A glutamate sat on one of the target's strands, a negative charge among valines, a methionine and a tryptophan. Acidic loops and tyrosine-bearing helices completed this site on a DUF4268 domain-containing protein from a viral metagenome. All structures and binding effects described here were computed, never measured.

The target: MNKTSKKDFDFFVAETSYWLVRLNLQDYGVVFVHMELESEKTQAWVEVSLKDKIATFGLSVDWDWMTPSNYYLSKSAFHECCELMLYKLHDSLTKFYSYKYVNEMRHEVIRTLESVLFEPYWNEKEKKRKRK

The starting design, a 74-residue minibinder: MKEFKKKLKEKVEEKIAEGEKDPDVDPKFLKYLRRAQYYLEQDGADAENFLRAALVSINRAYDFSPDDDPLGLR

This is the structural model for those sequences.
């Protein structure tokens, strides 16, 4: 079983904070938690009060079979920031469409954002680190 | 802080129990209240952060209630 450490959590927080600025989400208040959710198997999550403009970002302690590499920690942080960005749109659409349909469309958008924003960011970060 | 947290835990527990008996309750109302309860059970150095997270989850649960303030916090 792979577990995330305090160091992993600190890195997740730093990467989440970076992407909150990059995606123009800095007007949200944020809460960070590091724990295991018994009700869901997930690497990370986000939960938001749109009315109060506050979001909780969580990092799971238990990553099961997935190694909590810096790549996957950073990608998880980006993914949850995208979930926050799309939160109001998702909630609005589920009033008219099935949860499954809206969820599939949302993840299609997030996969595109990962390809065009996250992967180039990570590749540049890795190039700079390796040149040293 | 401890007295507020204690009262909040009691109210969340009460509303979960009421909702579990209500066939018309939105399952997401219960989902987010149960998550808040789970956060409120966390002690130690991070308890204050978990209290803040619980309040976020409670406010999220409000989105799935016909009552504007189901826990009487506003």
């Amino acid at each position: 079983m792979n577990k995330t450490s305090k160091k992993d959590f600190d890195f997740f927080v730093a990467e989440t904070s970076y992407w909150l600025v990059r995606l123009n989400l800095q007007d949200y208040g944020v809460v960070f938690v590091h724990m295991e959710l018994e009700s869901e198997k997930t690497q990370a999550w986000v939960e938001v009060s749109l009315k109060d403009k506050i979001a909780t970002f969580g990092l799971s302690v238990d990553w099961d079979w997935m190694t909590p590499s810096n790549y996957y920690l950073s990608k998880s942080a980006f993914h949850e920031c995208c979930e926050l960005m799309l939160y109001k749109l998702h909630d609005s659409l589920t009033k008219f469409y099935s949860y499954k349909y809206v969820n599939e469309m949302r993840h299609e958008v997030i996969r595109t954002l990962e390809s065009v924003l996250f992967e180039p960011y990570w590749n540049e970060k890795e190039k700079k680190r390796k040149r040293k | 802080m401890k007295e507020f947290k204690k009262k909040l835990k009691e109210k969340v527990e009460e509303k979960i129990a009421e909702g579990e008996k209500d066939p018309d309750v939105d399952p997401k109302f219960l989902k987010y209240l149960r998550r808040a309860q789970y956060y409120l059970e966390q002690d130690g150095a991070d308890a204050e952060n978990f209290l803040r997270a619980a309040l976020v989850s409670i406010n999220r649960a409000y989105d799935f209630s016909p009552d504007d303030d189901p826990l009487g916090l506003r």

That glutamate was Glu47. The binder's second helix faced it and the target's Met35 and Glu40, while the third helix lay across the strands and reached the target's Tyr87 and Asp91. Each step changed the baseline, meaning the best design up to that point.

The first step put serine in place of Arg52, glycine in place of Ala53 and methionine in place of Arg60. Relative to the baseline, this greatly weakened the predicted association. The variant could not be placed reliably on the target. Arg52 had rested on the target's Val31, and Arg60 had hydrogen-bonded to its Tyr87 and formed a salt bridge with its Asp91. Methionine cannot supply that charge, and glycine tends to loosen helices, but the causes could not be separated.

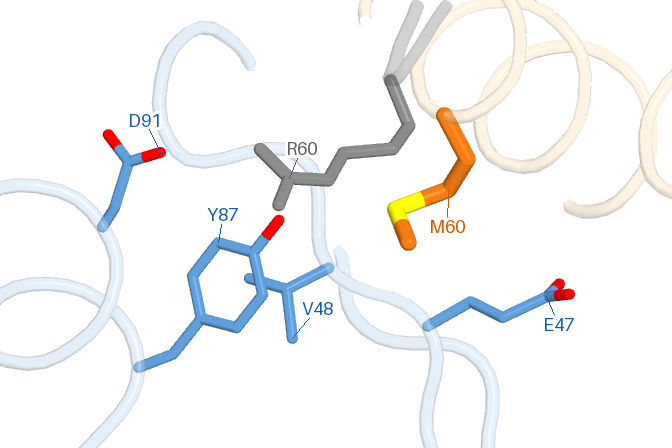
Methionine in place of Arg60 near the target's Tyr87 and Asp91, with the old side chain gray, the new one orange and target residues blue. The close-ups each come from a single predicted structure, whose polar contacts are dashed; the discussion ignores those that don't recur across predictions.

What phenylalanine in place of Asn49 produced was far weaker predicted binding. This third-helix asparagine had only grazed the target's Val31, Phe32 and Val33, and the variant found no dependable binding position. A large ring may not have fitted so close to the strand.

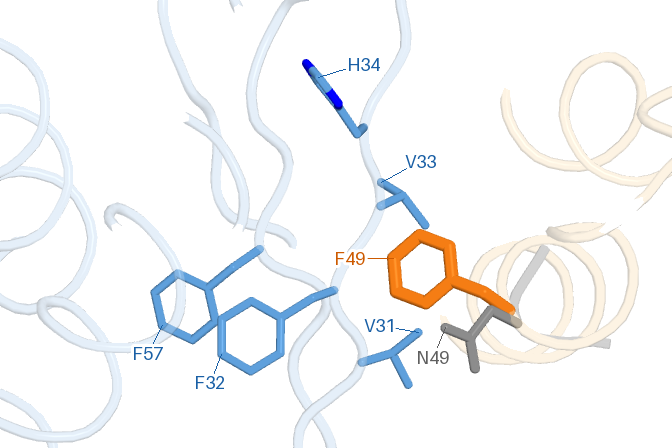
Phenylalanine in place of Asn49, overlaid on the earlier design's pose, by the target's Val31, Phe32 and Val33.

The variant with arginine in place of Tyr38, on the second helix, was predicted to bind far better. The tyrosine had lain against the target's Met35 and Glu38 and hydrogen-bonded to the backbone of its Glu36. The arginine touched that region only lightly, although the binder's Arg35 gained contact with target Leu37, and its Ala53 with target Thr56. Direct contacts hardly explained the gain; a positive charge may simply have suited the acidic loop. This became the baseline.

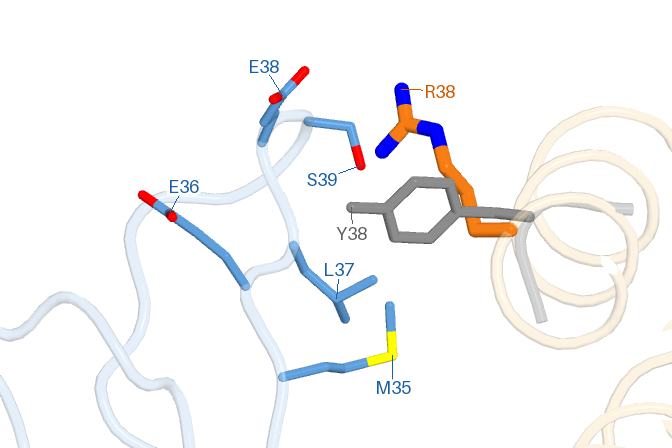
Arginine in place of Tyr38 beside the target's Met35, Glu36 and Glu38.

Next came tyrosine in place of Phe50, alanine in place of Ser57 and aspartate in place of Asn59. Our model estimated that binding was about unchanged. The tyrosine added a hydrogen bond to the backbone of target His34, while the alanine gave up one to target Glu47. The aspartate hydrogen-bonded to target Ser49, but put a negative charge near target Asp52, the asparagine's former partner. Gains and losses may have cancelled, and the baseline stood.

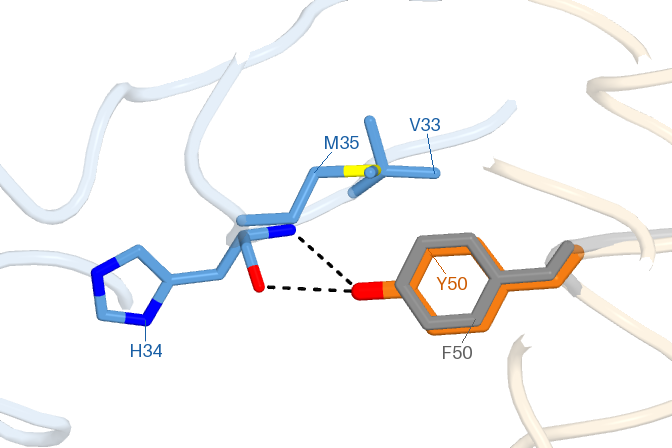
Tyrosine in place of Phe50 with the target's Val33, His34 and Met35.

Phenylalanine in place of Lys28, arginine in place of Gln37 and aspartate in place of Asn59 together strengthened the predicted association. The phenylalanine settled against target Tyr99, which the lysine had only brushed. The arginine made a salt bridge with target Glu38, where the glutamine had had no lasting partner. The aspartate again bonded to target Ser49 near Asp52, this time also pairing with target Lys51. No single change could be credited, and all three entered the baseline.

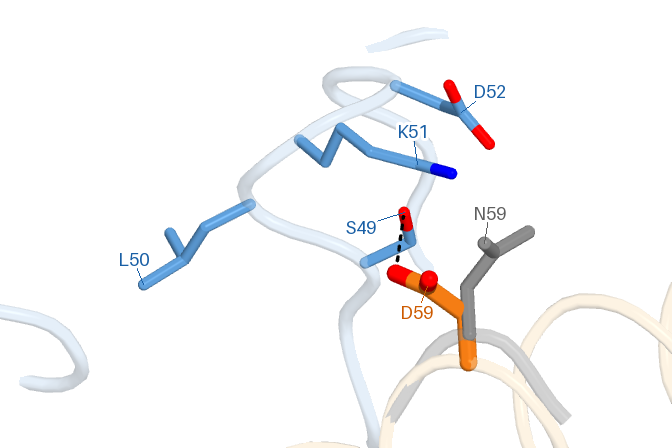
Aspartate in place of Asn59 near the target's Ser49, Lys51 and Asp52.

Tyrosine in place of Phe50, now on its own, left predicted binding essentially unaltered. The ring still covered the target's Val33 and Met35, and the hydroxyl reached the backbone of its His34. A new hydrogen bond often just replaces one to water, which may be why it earned so little. The change was not kept.

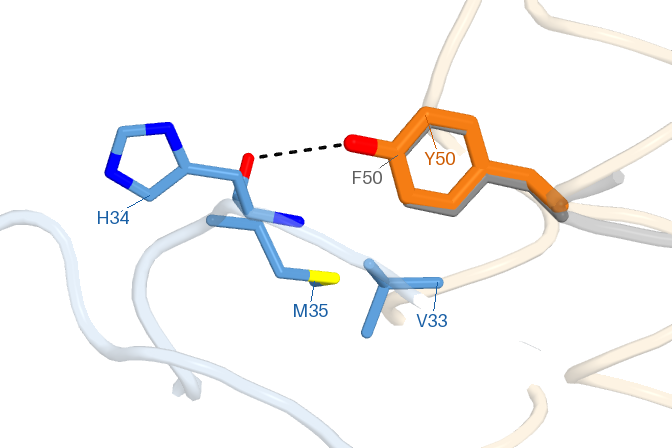
Tyrosine in place of Phe50 against the target's Val33, His34 and Met35.

The variant with alanine in place of Arg35 was predicted to bind worse. From the second helix, the arginine had stretched along the target's Leu37 and Trp45 and formed salt bridges with both Glu40 and Glu47. Alanine only just reached Glu47. The position appeared to need a long side chain with a positive tip, and the arginine stayed.

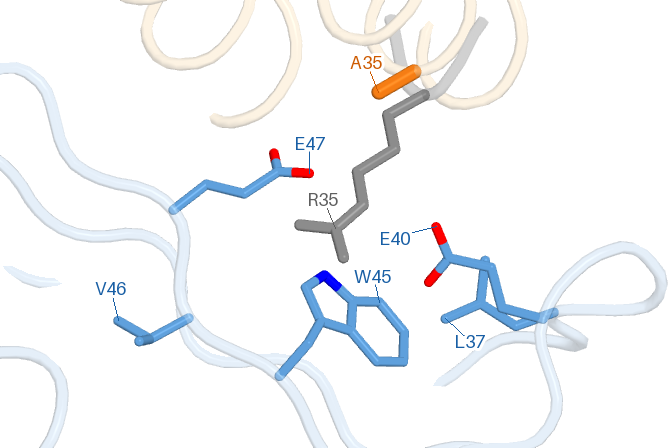
Alanine in place of Arg35 among the target's Leu37, Glu40, Trp45 and Glu47.

Our model estimated that valine in place of Phe64 diminished binding. The phenylalanine had made only glancing contact with target Tyr99, and the valine made none that lasted. So small a loss did not readily explain the result. Valine's poor fit to helices may have mattered at this third-helix position, and the baseline was retained.

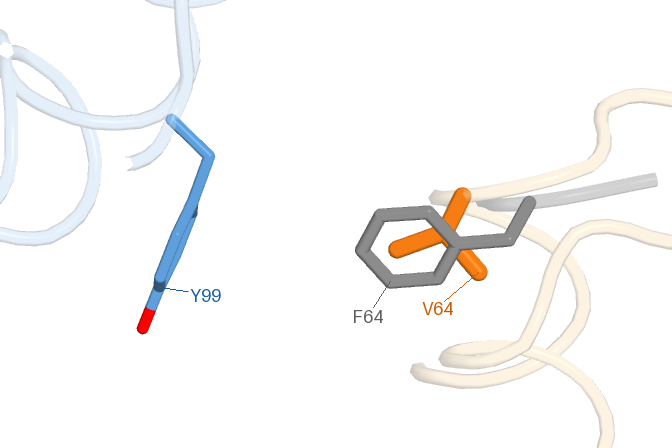
Valine in place of Phe64 near the target's Tyr99.

Glycine in place of Arg37, leucine in place of Phe50 and asparagine in place of Arg60 greatly weakened the predicted association. The glycine lost the salt bridge to target Glu38. The leucine lost target Met35 and scarcely met Val33. The short, neutral asparagine kept only a light touch on target Tyr87 and no bridge to Asp91. Any of these losses could have contributed, and the variant was dropped.

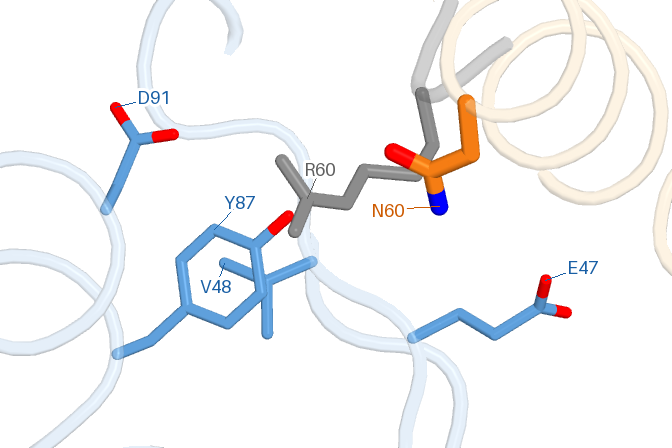
Asparagine in place of Arg60 with the target's Glu47, Val48, Tyr87 and Asp91.

What tyrosine in place of Phe50, alanine in place of Ser57 and proline in place of Asp68 produced was tighter predicted binding. As before, the tyrosine bonded to the backbone of target His34 and the alanine gave up the bond to target Glu47. The binder's Lys31 and Tyr32 gained contact with target Glu40 and Glu47, respectively. Position 68, in a loop, had no steady hold on the target with either residue. Proline may have stiffened the loop or helped by removing a negative charge, but it was never tested alone. All three changes joined the baseline.

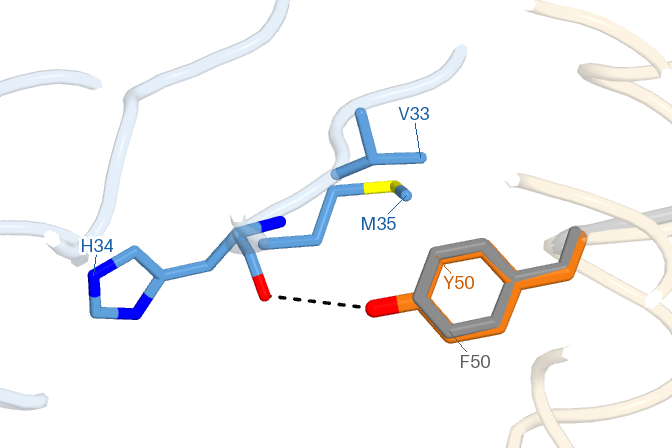
Tyrosine in place of Phe50 alongside the target's Val33, His34 and Met35.

The variant with leucine in place of Tyr32, lysine in place of Arg34 and alanine in place of Tyr50 was expected to bind far worse. The leucine still lay against target Glu47, and the lysine lost only a faint contact with target Ser39. The alanine, however, gave up everything the tyrosine had done at the target's Val33, His34 and Met35. That made the missing ring a likely, though unproven, cause, and the baseline remained.

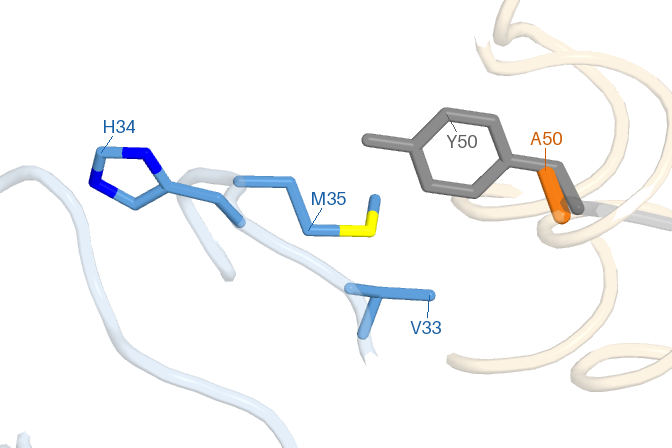
Alanine in place of Tyr50 opposite the target's Val33, His34 and Met35.

Our model estimated that methionine in place of Val56 sharply diminished binding. The valine, on the third helix, had nestled against the target's Glu47, Val48 and Ile54. Methionine kept the latter two and reached Ala55, but hydrogen bonds disappeared between binder Asn49 and the backbone of target Phe32, and between binder Asp59 and target Ser49. The longer side chain may have shifted the helix on the strands, so valine was kept.

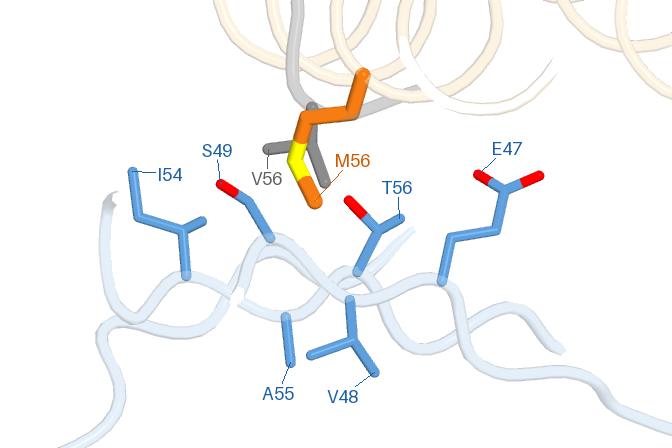
Methionine in place of Val56 among the target's Glu47, Val48, Ile54 and Ala55.

Isoleucine in place of Tyr32, on the second helix, greatly weakened the predicted association. The tyrosine had leaned on target Glu47, which the isoleucine hardly reached. Elsewhere, the binder's Arg35 lost target Leu37 and its Arg60 lost the bridge to target Asp91, though its Lys31 gained one to target Glu40. These scattered effects suggested that tyrosine helped to seat the whole binder, and it stayed.

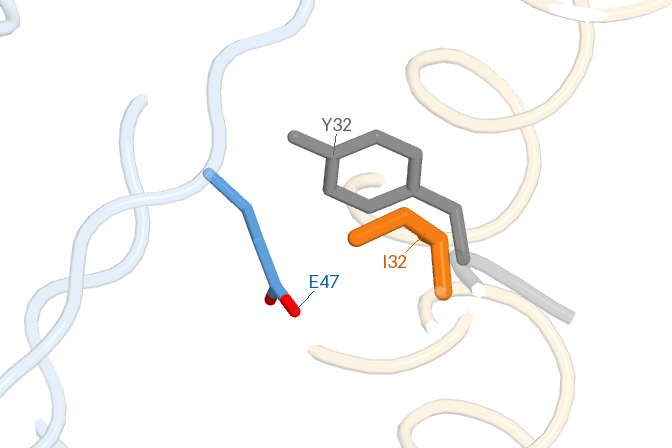
Isoleucine in place of Tyr32 beside the target's Glu47.

What lysine in place of Arg60 produced was weaker predicted binding. Lysine preserved both the packing and the hydrogen bond with target Tyr87, but not the salt bridge to target Asp91. Positive charge alone was apparently insufficient: arginine's longer reach and broad guanidinium group could serve both partners at once. The baseline kept it.

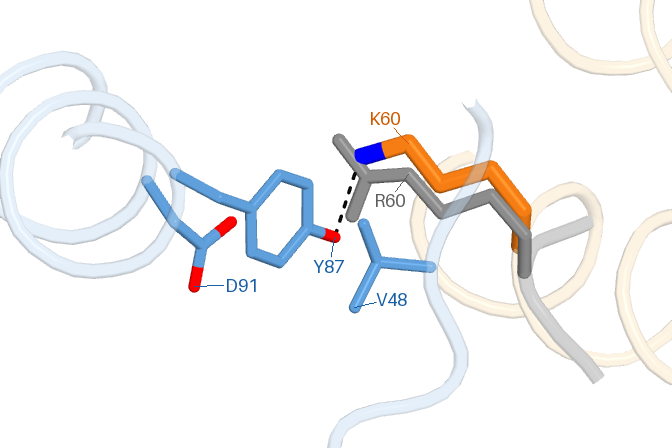
Lysine in place of Arg60 near the target's Val48, Tyr87 and Asp91.

The variant with valine in place of Arg35, tyrosine in place of Asn49 and alanine in place of Val56 was predicted to bind far worse. It had no trustworthy placement, so new contacts could not be read. The changes removed the charge that had paired with target Glu40 and Glu47, put a ring where asparagine had bonded to the backbone of target Phe32, and shrank the side chain facing target Val48 and Ile54. None was kept.

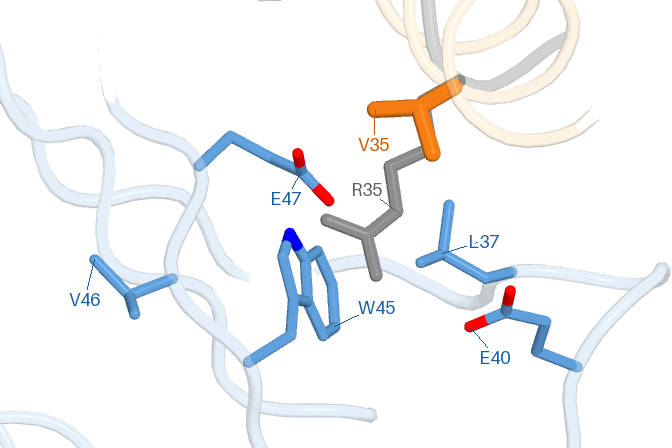
Valine in place of Arg35 with the target's Leu37, Glu40, Trp45 and Glu47.

Our model estimated that leucine in place of Lys31, tyrosine in place of Arg35 and valine in place of Ala57 severely diminished binding. Again the binder's position was uncertain. Both basic residues beside target Glu40 had gone, and valine added bulk where alanine had skimmed target Glu47. Lost charge or crowding could have been responsible, and the baseline held.

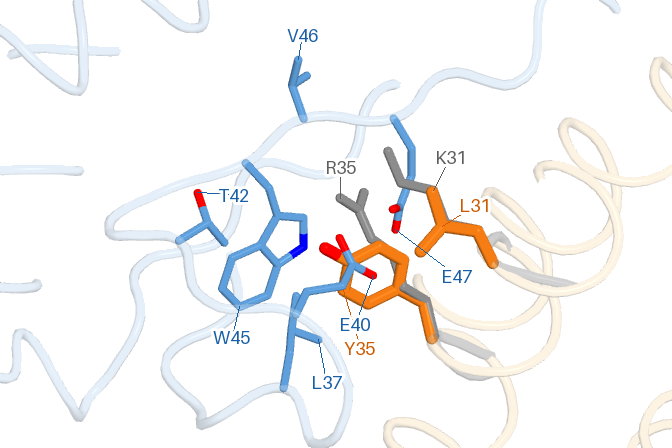
Tyrosine in place of Arg35 and leucine in place of Lys31, overlaid on the earlier design's pose, near the target's Glu40, Trp45 and Glu47.

Tyrosine in place of Lys31, phenylalanine in place of Tyr32 and phenylalanine in place of Arg35 greatly weakened the predicted association. The new tyrosine scarcely met target Glu40, while Phe32 of the binder kept contact with target Glu47. The ring at position 35 lay against the target's Leu37, Trp45 and Glu47 but could form no salt bridges. Nonpolar contact seemed a poor substitute for charge here, and the variant was set aside.

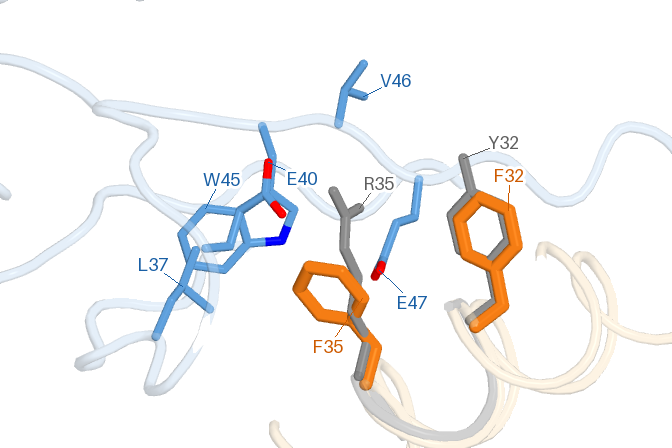
Phenylalanine in place of both Arg35 and Tyr32 by the target's Leu37, Glu40, Trp45 and Glu47.

What glycine in place of Lys31, phenylalanine in place of Tyr32 and proline in place of Asp63 produced was far weaker predicted binding. The glycine lost target Glu40, and the phenylalanine only grazed target Glu47. Proline removed a negative charge from beside target Asp91, which might have been welcome. But glycine and proline both tend to disrupt helices, and that may have outweighed any relief. The baseline stood.

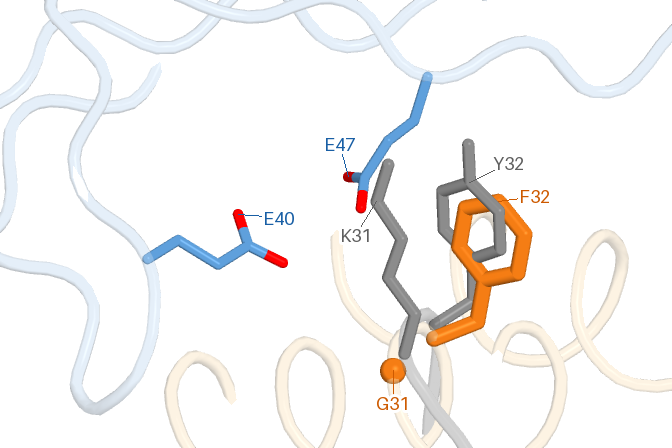
Phenylalanine in place of Tyr32 and glycine in place of Lys31 near the target's Glu40 and Glu47.

The best design overall came from the tenth step and carried Phe28, Arg37, Arg38, Tyr50, Ala57, Asp59 and Pro68. It was predicted to bind far better than the start, with a confidently modelled interface. In this model, its Arg38 lay against the target's Met35 and Glu38 and bonded to the backbone of Glu36, whereas the earlier salt bridges of its Arg37 and Asp59 were not evident.

Its sequence: MKEFKKKLKEKVEEKIAEGEKDPDVDPFFLKYLRRARRYLEQDGADAENYLRAALVAIDRAYDFSPDPDPLGLR

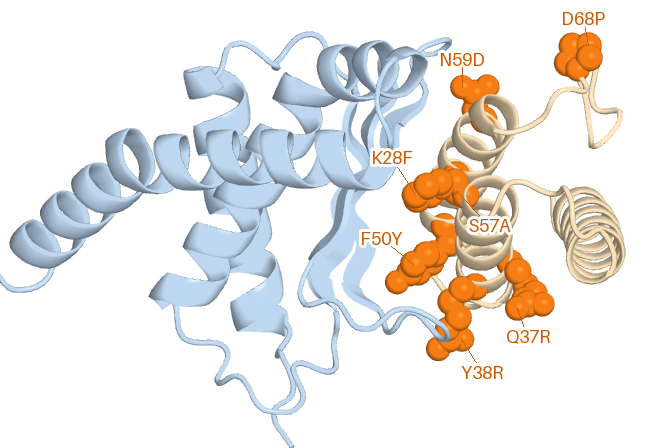
The whole final complex, with the target pale blue, the binder pale orange and side chains that differ from the start as orange spheres.

Against this target, the predictions favored arginine at binder position 35, between target Glu40 and Glu47, at 60, spanning target Tyr87 and Asp91, and at 38, beside the acidic loop. They favored tyrosine at 32 against target Glu47, compact valine at 56 against target Val48 and Ile54, and either phenylalanine or tyrosine at 50 over target Val33 and Met35. Phenylalanine at 64 fared better than valine, while phenylalanine at 28, facing target Tyr99, was supported only in combination. The binder's Tyr39, bonded to target Trp45 and Glu47, also carried the interface but was never varied.

The predictions argued against rings at binder position 49, extra length at 56 and replacing the arginines at 35 or 60, even with lysine at 60. Less certainly, because those changes came in groups, they disfavored losing the ring at 50 or the lysine at 31, and putting glycine or proline into the contacting helices.